User: A binder at this site on a DNA-binding helix-turn-helix protein from Negativicutes faces a mixed surface, with nonpolar groups to cover right beside charged ones that are costly to take out of water. How does a nanobody deal with both?

The target sequence is MVGEIMFSKKFKKIGLKIAYYRKRKALKQMEVAEKAGISCSYLSKIETGKVRYSLAVLIQIAKVLDIDPGELLTDGSSY

The starting nanobody is EVQLLESGGGEVQPGGSLRLSCAASGFILGLWNMHWYRQAPGKQREWVSTILFTGKTEYAESVKGRFTISRDNAKNTLYLQMSSLRAEDTAVYYCARKPLSRPIPDVWGQGTLVTVKP

Backbone model:
């Protein structure tokens, strides 16, 4: 249970960063999802940390947001 | 903690070749845009080359056609293959991580000295 709670917190932090960078570019979830090749519902779950996803999905989102994929994994980014 | 460690510098004659290595630790190198910079004595540090996380490469005009940036994601290592070296290439060479979201690199190596004999 502790490992699952900590894992869930990590995905929530990544999702918050995705939403932060998306909003800075004034992009809607549907616009990012379309360009990343995923559904808008799936991106919404990604941004709220409610789904697990592959590194490949993360890289596609980072490409759309024009940021290094590693930036989404680090602590200390502002929002 | 994140670190970058360069190696492979040394002395070489004009027209010679060297390969620089930069071992990354504490982060996944292939998820970042990675760069080489150099600083000649008494000069400002200057950009040399970039490899984007996509694998796309870019070069300063002064080194285009002579230098090749590459990486080995399995070894978490960045490379700079230098050929047709000239006296003006003498410098301390640095690898760096520069996020697209930042105006300057956030991680630097300590550098490795390349000396091209006159």
């Amino acid at each position: 249970m502790v490992g699952e709670i900590m894992f869930s917190k990590k995905f929530k932090k990544i999702g918050l960063k995705i939403a932060y960078y998306r909003k800075r570019k004034a992009l809607k979830q549907m616009e990012v999802a379309e360009k990343a090749g995923i559904s808008c519902s799936y991106l919404s779950k990604i941004e709220t940390g409610k789904v697990r996803y592959s590194l490949a999905v993360l890289i596609q989102i980072a490409k759309v947001l024009d940021i290094d994929p590693g930036e989404l994994l680090t602590d200390g980014s502002s929002y | 903690e994140v670190q970058l460690l360069e190696s492979g510098g040394g002395e070489v004659q004009p027209g010679g070749s060297l390969r620089l290595s930069c071992a990354a630790s504490g982060f996944i190198l292939g998820l970042w845009n990675m760069h080489w910079y150099r600083q000649a004595p008494g000069k400002q540090r200057e950009w040399v080359s970039t490899i984007l996380f996509t694998g796309k490469t870019e070069y300063a005009e002064s080194v285009k056609g002579r230098f090749t940036i590459s990486r080995d994601n399995a070894k978490n290592t960045l490379y700079l293959q230098m050929s047709s070296l000239r006296a003006e290439d003498t410098a301390v060479y640095y690898c760096a991580r520069k996020p697209l979201s930042r105006p300057i690199p956030d991680v630097w190596g300590q550098g490795t000295l390349v000396t091209v004999k006159p």

Advisor: All structures and binding effects here are computed with a model rather than measured. Numbering is sequential along each chain, not an antibody scheme.

The site centres on the target's loop from Asp66 to Asp68 and the helices on either side. In the binder's CDR1, Leu31 lies against target Leu55, Ile59, Pro69 and Gly70, Trp32 covers Asp68, Gly70, Glu71 and Thr74, and the Asn33 backbone hydrogen-bonds to Asp68. Phe53 in CDR2 rests on target Lys63, Asp68 and Pro69. Leu100 in CDR3 touches target Ile67 and makes a backbone hydrogen bond to Asp68.

User: Binder Leu52, in CDR2, has no lasting contact with the target. Is the Leu52Arg variant predicted to strengthen or weaken binding?

Advisor: It is predicted to strengthen it, and becomes the current lead. Arg52 makes no stable contact either, although binder Leu100 now also reaches target Asp66. The benefit may be indirect, perhaps through how the binding loops sit.

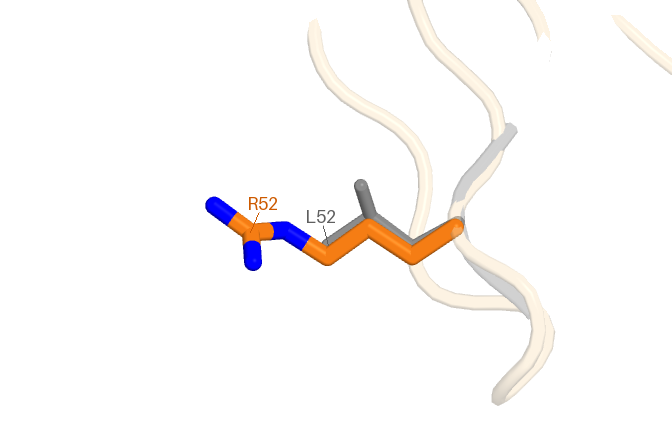
Leu52Arg, with the old side chain gray and the new one orange; target residues, blue in these close-ups, are too distant to appear here. Each close-up shows one of several predicted models, with close polar atoms joined by dashes; the text counts only contacts that most of the models share.

User: In the current lead, binder Leu31 touches target Pro69 and shares a backbone hydrogen bond with Gly70. True or false: Leu31Gln would boost predicted affinity.

Advisor: False; predicted affinity falls steeply, and the model cannot place the binder reliably. A polar amide is probably a poor replacement for leucine against the nonpolar proline ring.

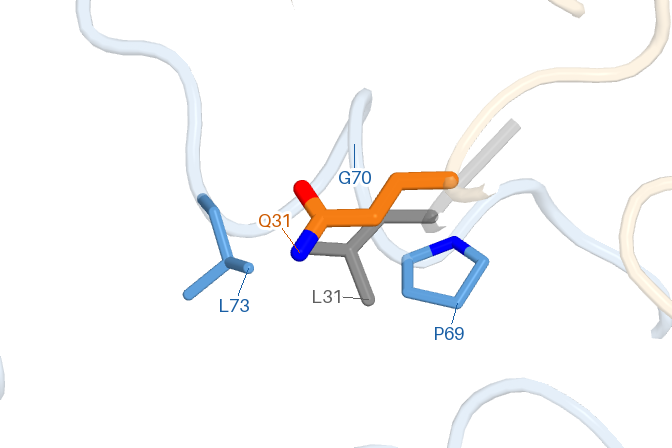
Leu31Gln beside target Pro69, Gly70 and Leu73.

User: Binder Thr54, in CDR2, leans on target Lys63. How does the Thr54Asp substitution alter the interaction?

Advisor: It leaves the modelled interaction essentially unaltered and is not carried forward. Asp54 still lies against Lys63, and the opposite charges bring no evident gain, possibly because water screens them.

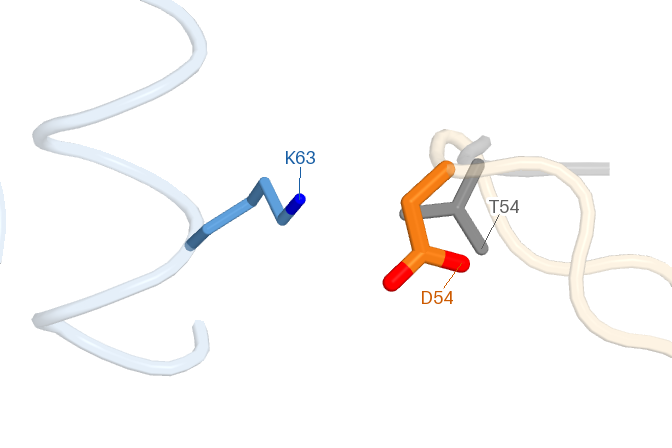
Thr54Asp next to target Lys63.

User: Binder Phe53 rests on target Lys63, Asp68 and Pro69. Does Phe53Leu impair binding?

Advisor: Yes, predicted binding is severely impaired, and no dependable complex emerges. Leucine is nonpolar but smaller and branched, which suggests that hydrophobicity alone cannot replace the flat ring.

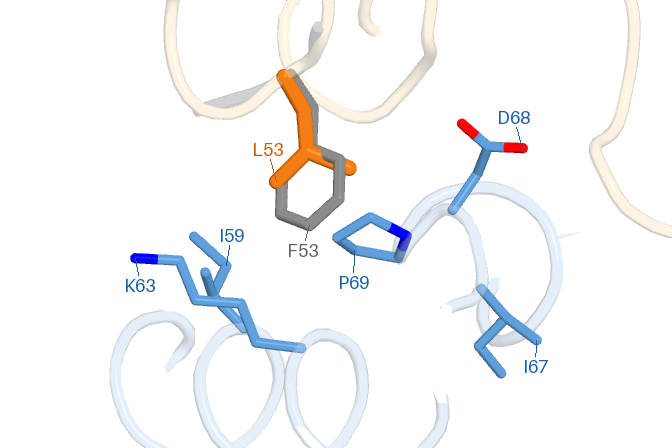
Phe53Leu with target Ile59, Lys63, Ile67, Asp68 and Pro69.

User: Phe53Glu swaps that same ring for an acid. Does this variant bind less well than the current lead?

Advisor: Yes, far less well in the prediction, with no trustworthy placement. Although target Lys63 offers a positive charge, the carboxylate would probably lose water near Pro69 and be repelled by Asp68.

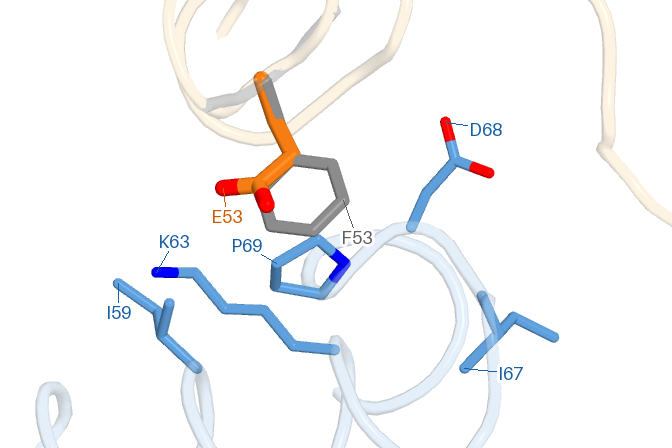
Phe53Glu laid onto the current lead's pose, near target Lys63, Asp68 and Pro69.

User: Explain briefly how Phe53Ile, at the same spot over target Pro69, changes binding.

Advisor: It badly erodes predicted binding and leaves the binder's position uncertain. Isoleucine branches close to the backbone and likely cannot span the surface that phenylalanine covers.

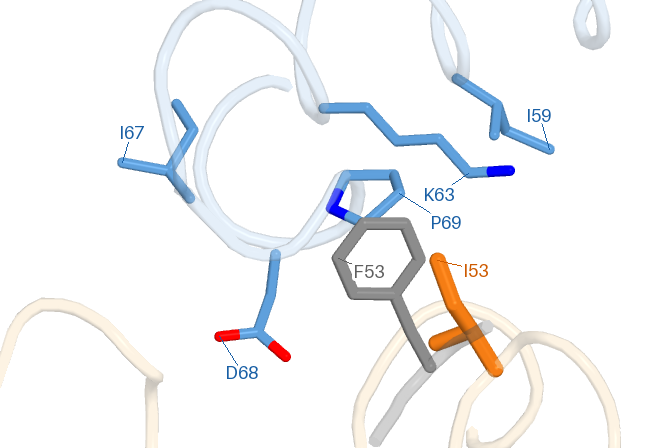
Phe53Ile among target Ile59, Lys63 and Pro69.

User: Is Phe53Met, with a flexible chain in place of the ring, predicted to strengthen or weaken binding?

Advisor: It is predicted to weaken it greatly, with no reliable structure to inspect. Methionine has reach, but presumably lacks the broad, rigid face that suits target Lys63 and Pro69.

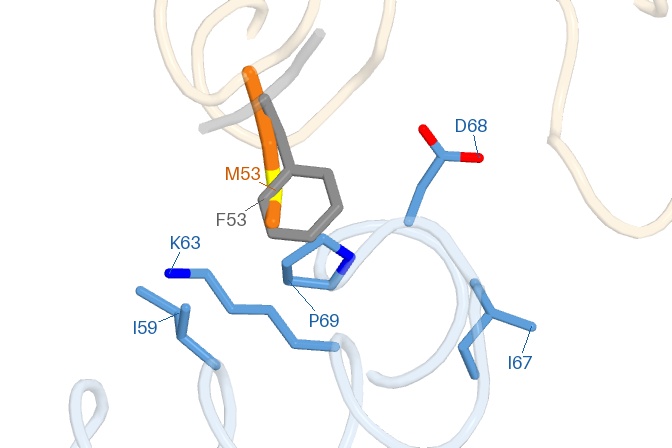
Phe53Met alongside target Lys63, Asp68 and Pro69.

User: Binder Lys56, in CDR2, makes no consistent target contact. True or false: Lys56Ser would raise predicted affinity.

Advisor: False; computed affinity stays level, so the current lead keeps lysine. Serine finds no partner either, as expected for a position outside the interface.

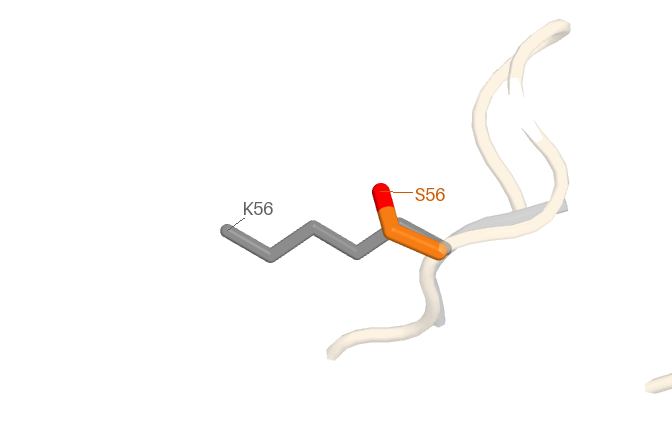
Lys56Ser, with no target residue near enough to draw.

User: State how Phe53Trp, which enlarges the binder's ring against target Lys63, Asp68 and Pro69, alters the interaction.

Advisor: The predicted interaction is diminished, though less than with the preceding substitutions here. Trp53 touches target Ile59, Lys63 and Pro69 and hydrogen-bonds to the Ile67 backbone, but no longer lies against Asp68. An aromatic face seems to preserve part of the fit, while the larger ring may sit awkwardly despite its new contacts.

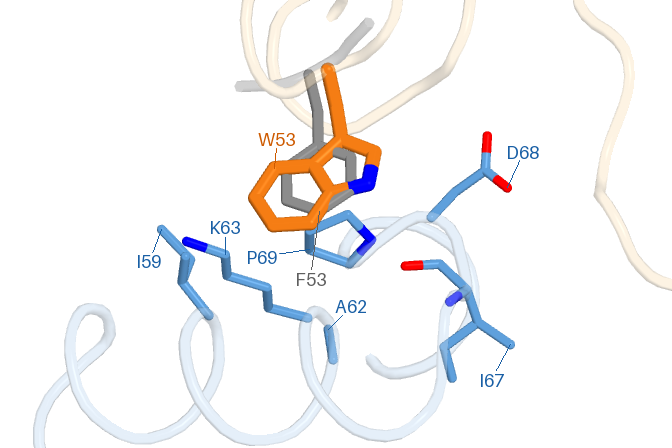
Phe53Trp with target Ile59, Ala62, Lys63, Ile67, Asp68 and Pro69.

User: Binder Lys98, in CDR3, only grazes target Asp68. Does Lys98Arg impair binding?

Advisor: No; predicted binding is left intact but no better, so lysine stays. Arginine keeps the charge and the same marginal contact, which probably explains the tie.

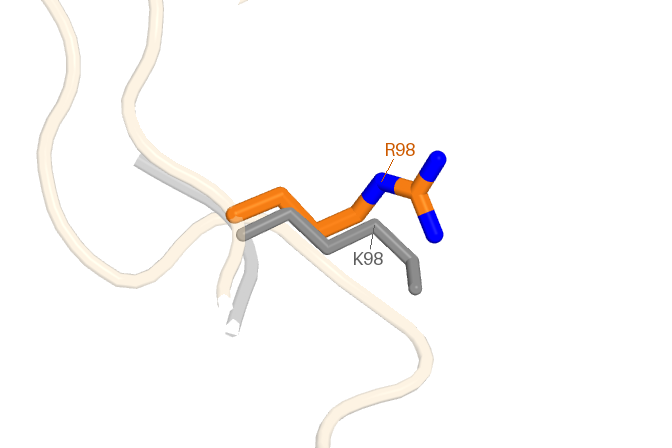
Lys98Arg, with no target residue within drawing range.

User: Leu31Gly removes the binder side chain that meets target Pro69. Does this variant bind less well than the current lead?

Advisor: Yes, it is predicted to bind much less well, and its placement is unreliable. Glycine could in principle keep the backbone bond to target Gly70, so lost nonpolar packing, perhaps with a looser loop, is the likely cause.

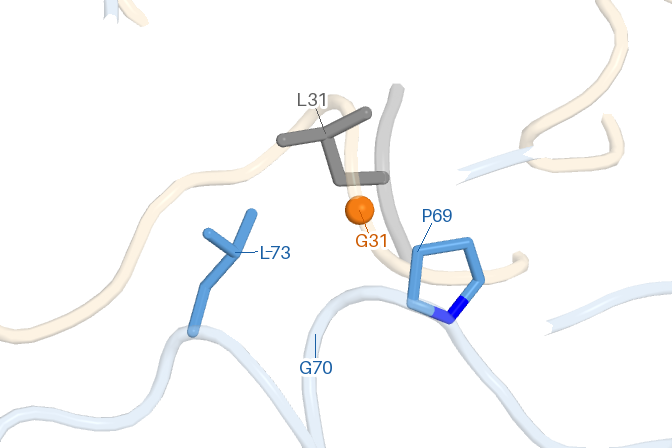
Leu31Gly beside target Pro69, Gly70 and Leu73.

User: How does Phe53Lys change binding where the ring meets target Lys63, Asp68 and Pro69?

Advisor: It sharply erodes computed binding, and the model settles on no convincing arrangement. Any attraction to target Asp68 apparently cannot repay losing the ring and bringing a like charge near Lys63.

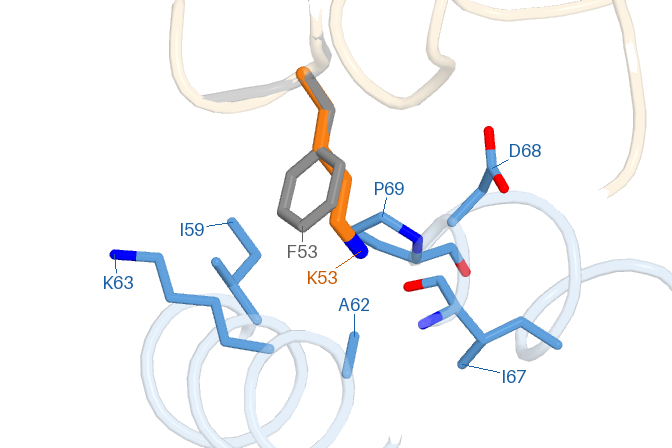
Phe53Lys laid onto the current lead's pose, near target Lys63, Asp68 and Pro69.

User: Phe53Arg replaces that ring with a chain ending in a flat, charged group. Is it predicted to strengthen or weaken binding?

Advisor: It is predicted to weaken it severely, again without a credible complex. The guanidinium group is planar but strongly hydrated, and probably ill suited to covering a proline.

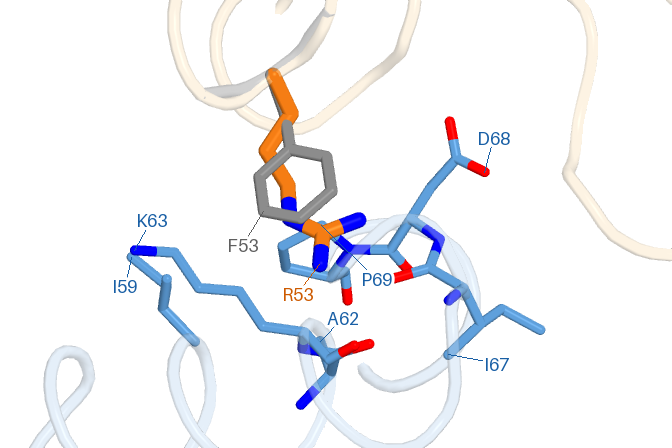
Phe53Arg superimposed on the current lead's pose, near target Lys63, Asp68 and Pro69.

User: Binder Pro99, in CDR3, brushes target Asp68 and Glu71. True or false: Pro99His would boost predicted affinity.

Advisor: False; predicted affinity goes down. His99 hydrogen-bonds to target Glu71, and binder Phe53 gains contact with Ala62 and Ile67. Binder Leu100 picks up target Tyr21 but loses both its Asp66 contact and its backbone bond to Asp68. Proline may hold CDR3 in the shape that supports that bond.

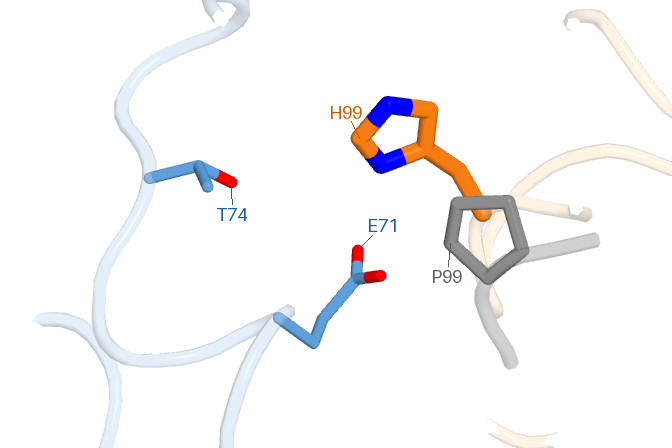
Pro99His near target Glu71 and Thr74, with the earlier binder laid onto the new pose.

User: How does Phe53His, a smaller aromatic ring at the contact with target Lys63, Asp68 and Pro69, alter the interaction?

Advisor: The modelled interaction is greatly diminished. His53 keeps only Pro69, and binder Leu100 loses target Asp66. Imidazole is likely too small and polar for this patch.

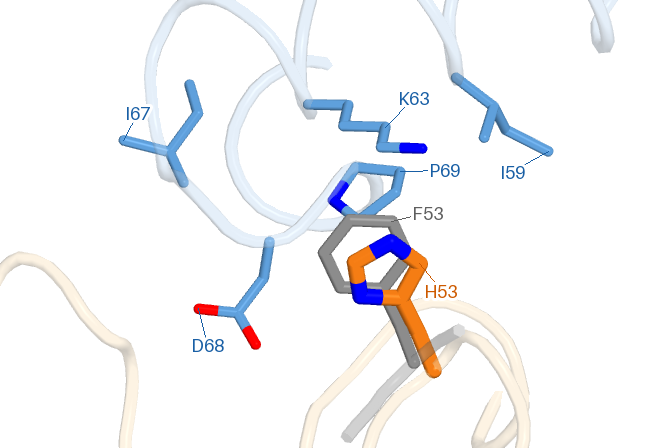
Phe53His among target Lys63, Asp68 and Pro69.

User: Binder Ile104, in CDR3, has no regular partner on the target. Does Ile104Tyr impair binding?

Advisor: No; predicted binding holds about level, and the current lead stands. Tyrosine also forms no lasting contact, so its ring and hydroxyl seem to add nothing.

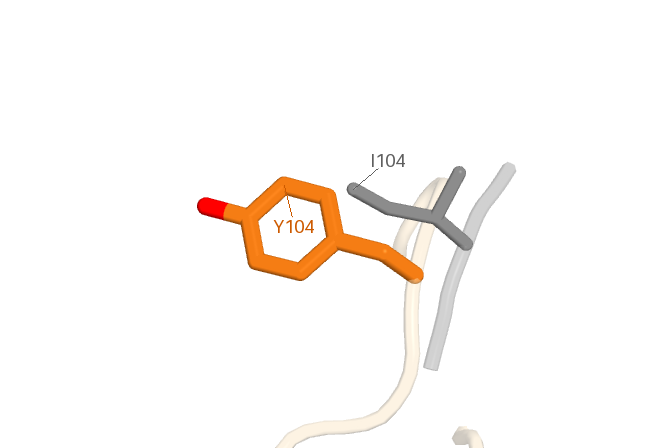
Ile104Tyr, with no target residue close enough to show.

User: Binder Arg102, also in CDR3, just skims target Glu71. Does the Arg102Lys variant bind less well than the current lead?

Advisor: No, it is predicted to bind about as well, and arginine is retained. Lys102 hydrogen-bonds to the backbone of target Ser78. Either positive side chain appears acceptable here.

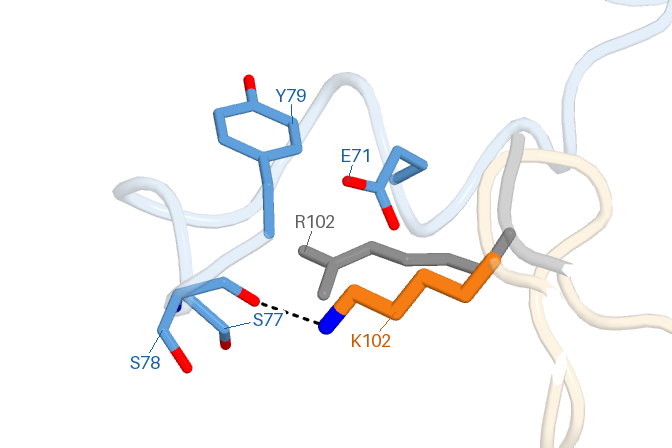
Arg102Lys with target Glu71, Ser77, Ser78 and Tyr79.

User: Explain briefly how Arg102Glu, reversing that charge near target Glu71, changes binding.

Advisor: It erodes predicted binding. Glu102 has no stable target contact, although binder Leu100 gains packing against Asp68. Since lysine is tolerated, repulsion from this acidic stretch of the target is a plausible cause.

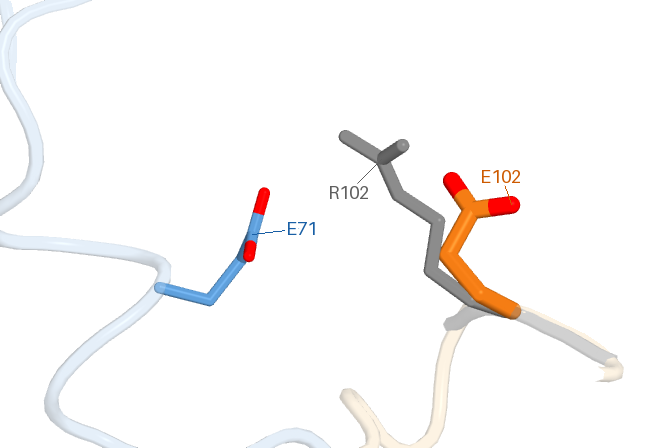
Arg102Glu near target Glu71.

User: Binder Leu100 lies against target Asp66 and Ile67, with its backbone bonded to Asp68. Is Leu100Ala predicted to strengthen or weaken binding?

Advisor: It is predicted to strengthen it greatly, and becomes the current lead. Ala100 gives up the packing but keeps the backbone bond, while binder Phe53 gains target Ala62. These contacts hardly explain so large a gain; a smaller side chain may let the binder seat more comfortably.

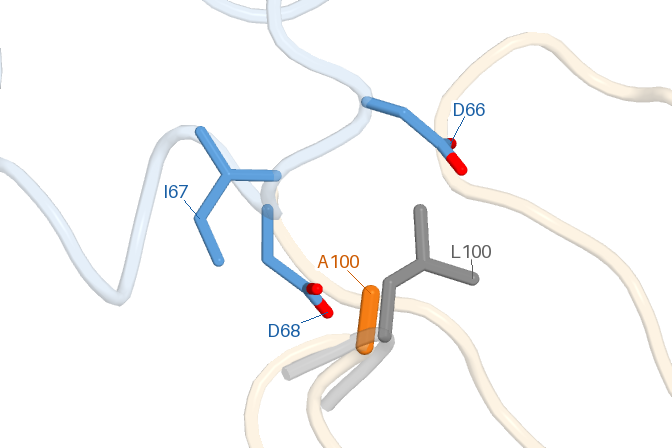
Leu100Ala beside target Asp66, Ile67 and Asp68.

User: Which variant ranks highest overall?

Advisor: The one carrying Leu52Arg and Leu100Ala, which is predicted to bind far better than the start and has a confidently modelled interface.

Its sequence is EVQLLESGGGEVQPGGSLRLSCAASGFILGLWNMHWYRQAPGKQREWVSTIRFTGKTEYAESVKGRFTISRDNAKNTLYLQMSSLRAEDTAVYYCARKPASRPIPDVWGQGTLVTVKP

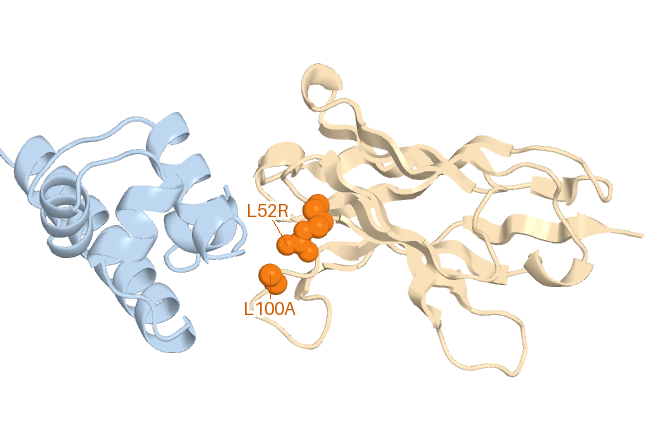
The whole final complex, with the target pale blue, the binder pale orange, and the Leu52Arg and Leu100Ala side chains as orange spheres.

User: What does this target want from a binder?

Advisor: The predictions favor nonpolar cover for target Pro69 and hydrogen bonds to neighbouring Asp68. The cover comes from binder Leu31, which also bonds through its backbone to target Gly70, and from Phe53, whose ring outranks every replacement tried. The bonds to Asp68 come from binder Asn33 and the Ala100 backbone. Binder Trp32 spreads over target Asp68, Gly70, Glu71 and Thr74, and Ser101 meets Tyr21, though no variant tests positions 32, 33 or 101.

Around that core, the predictions prefer alanine to leucine at binder position 100, arginine to leucine at 52, proline to histidine at 99, and a positive side chain at 102. The substitutions tried at 54, 56, 98 and 104 make little difference. The choices predicted to hurt binding include an acid at 102, glutamine or glycine at 31, and aliphatic, charged, polar or oversized side chains at 53.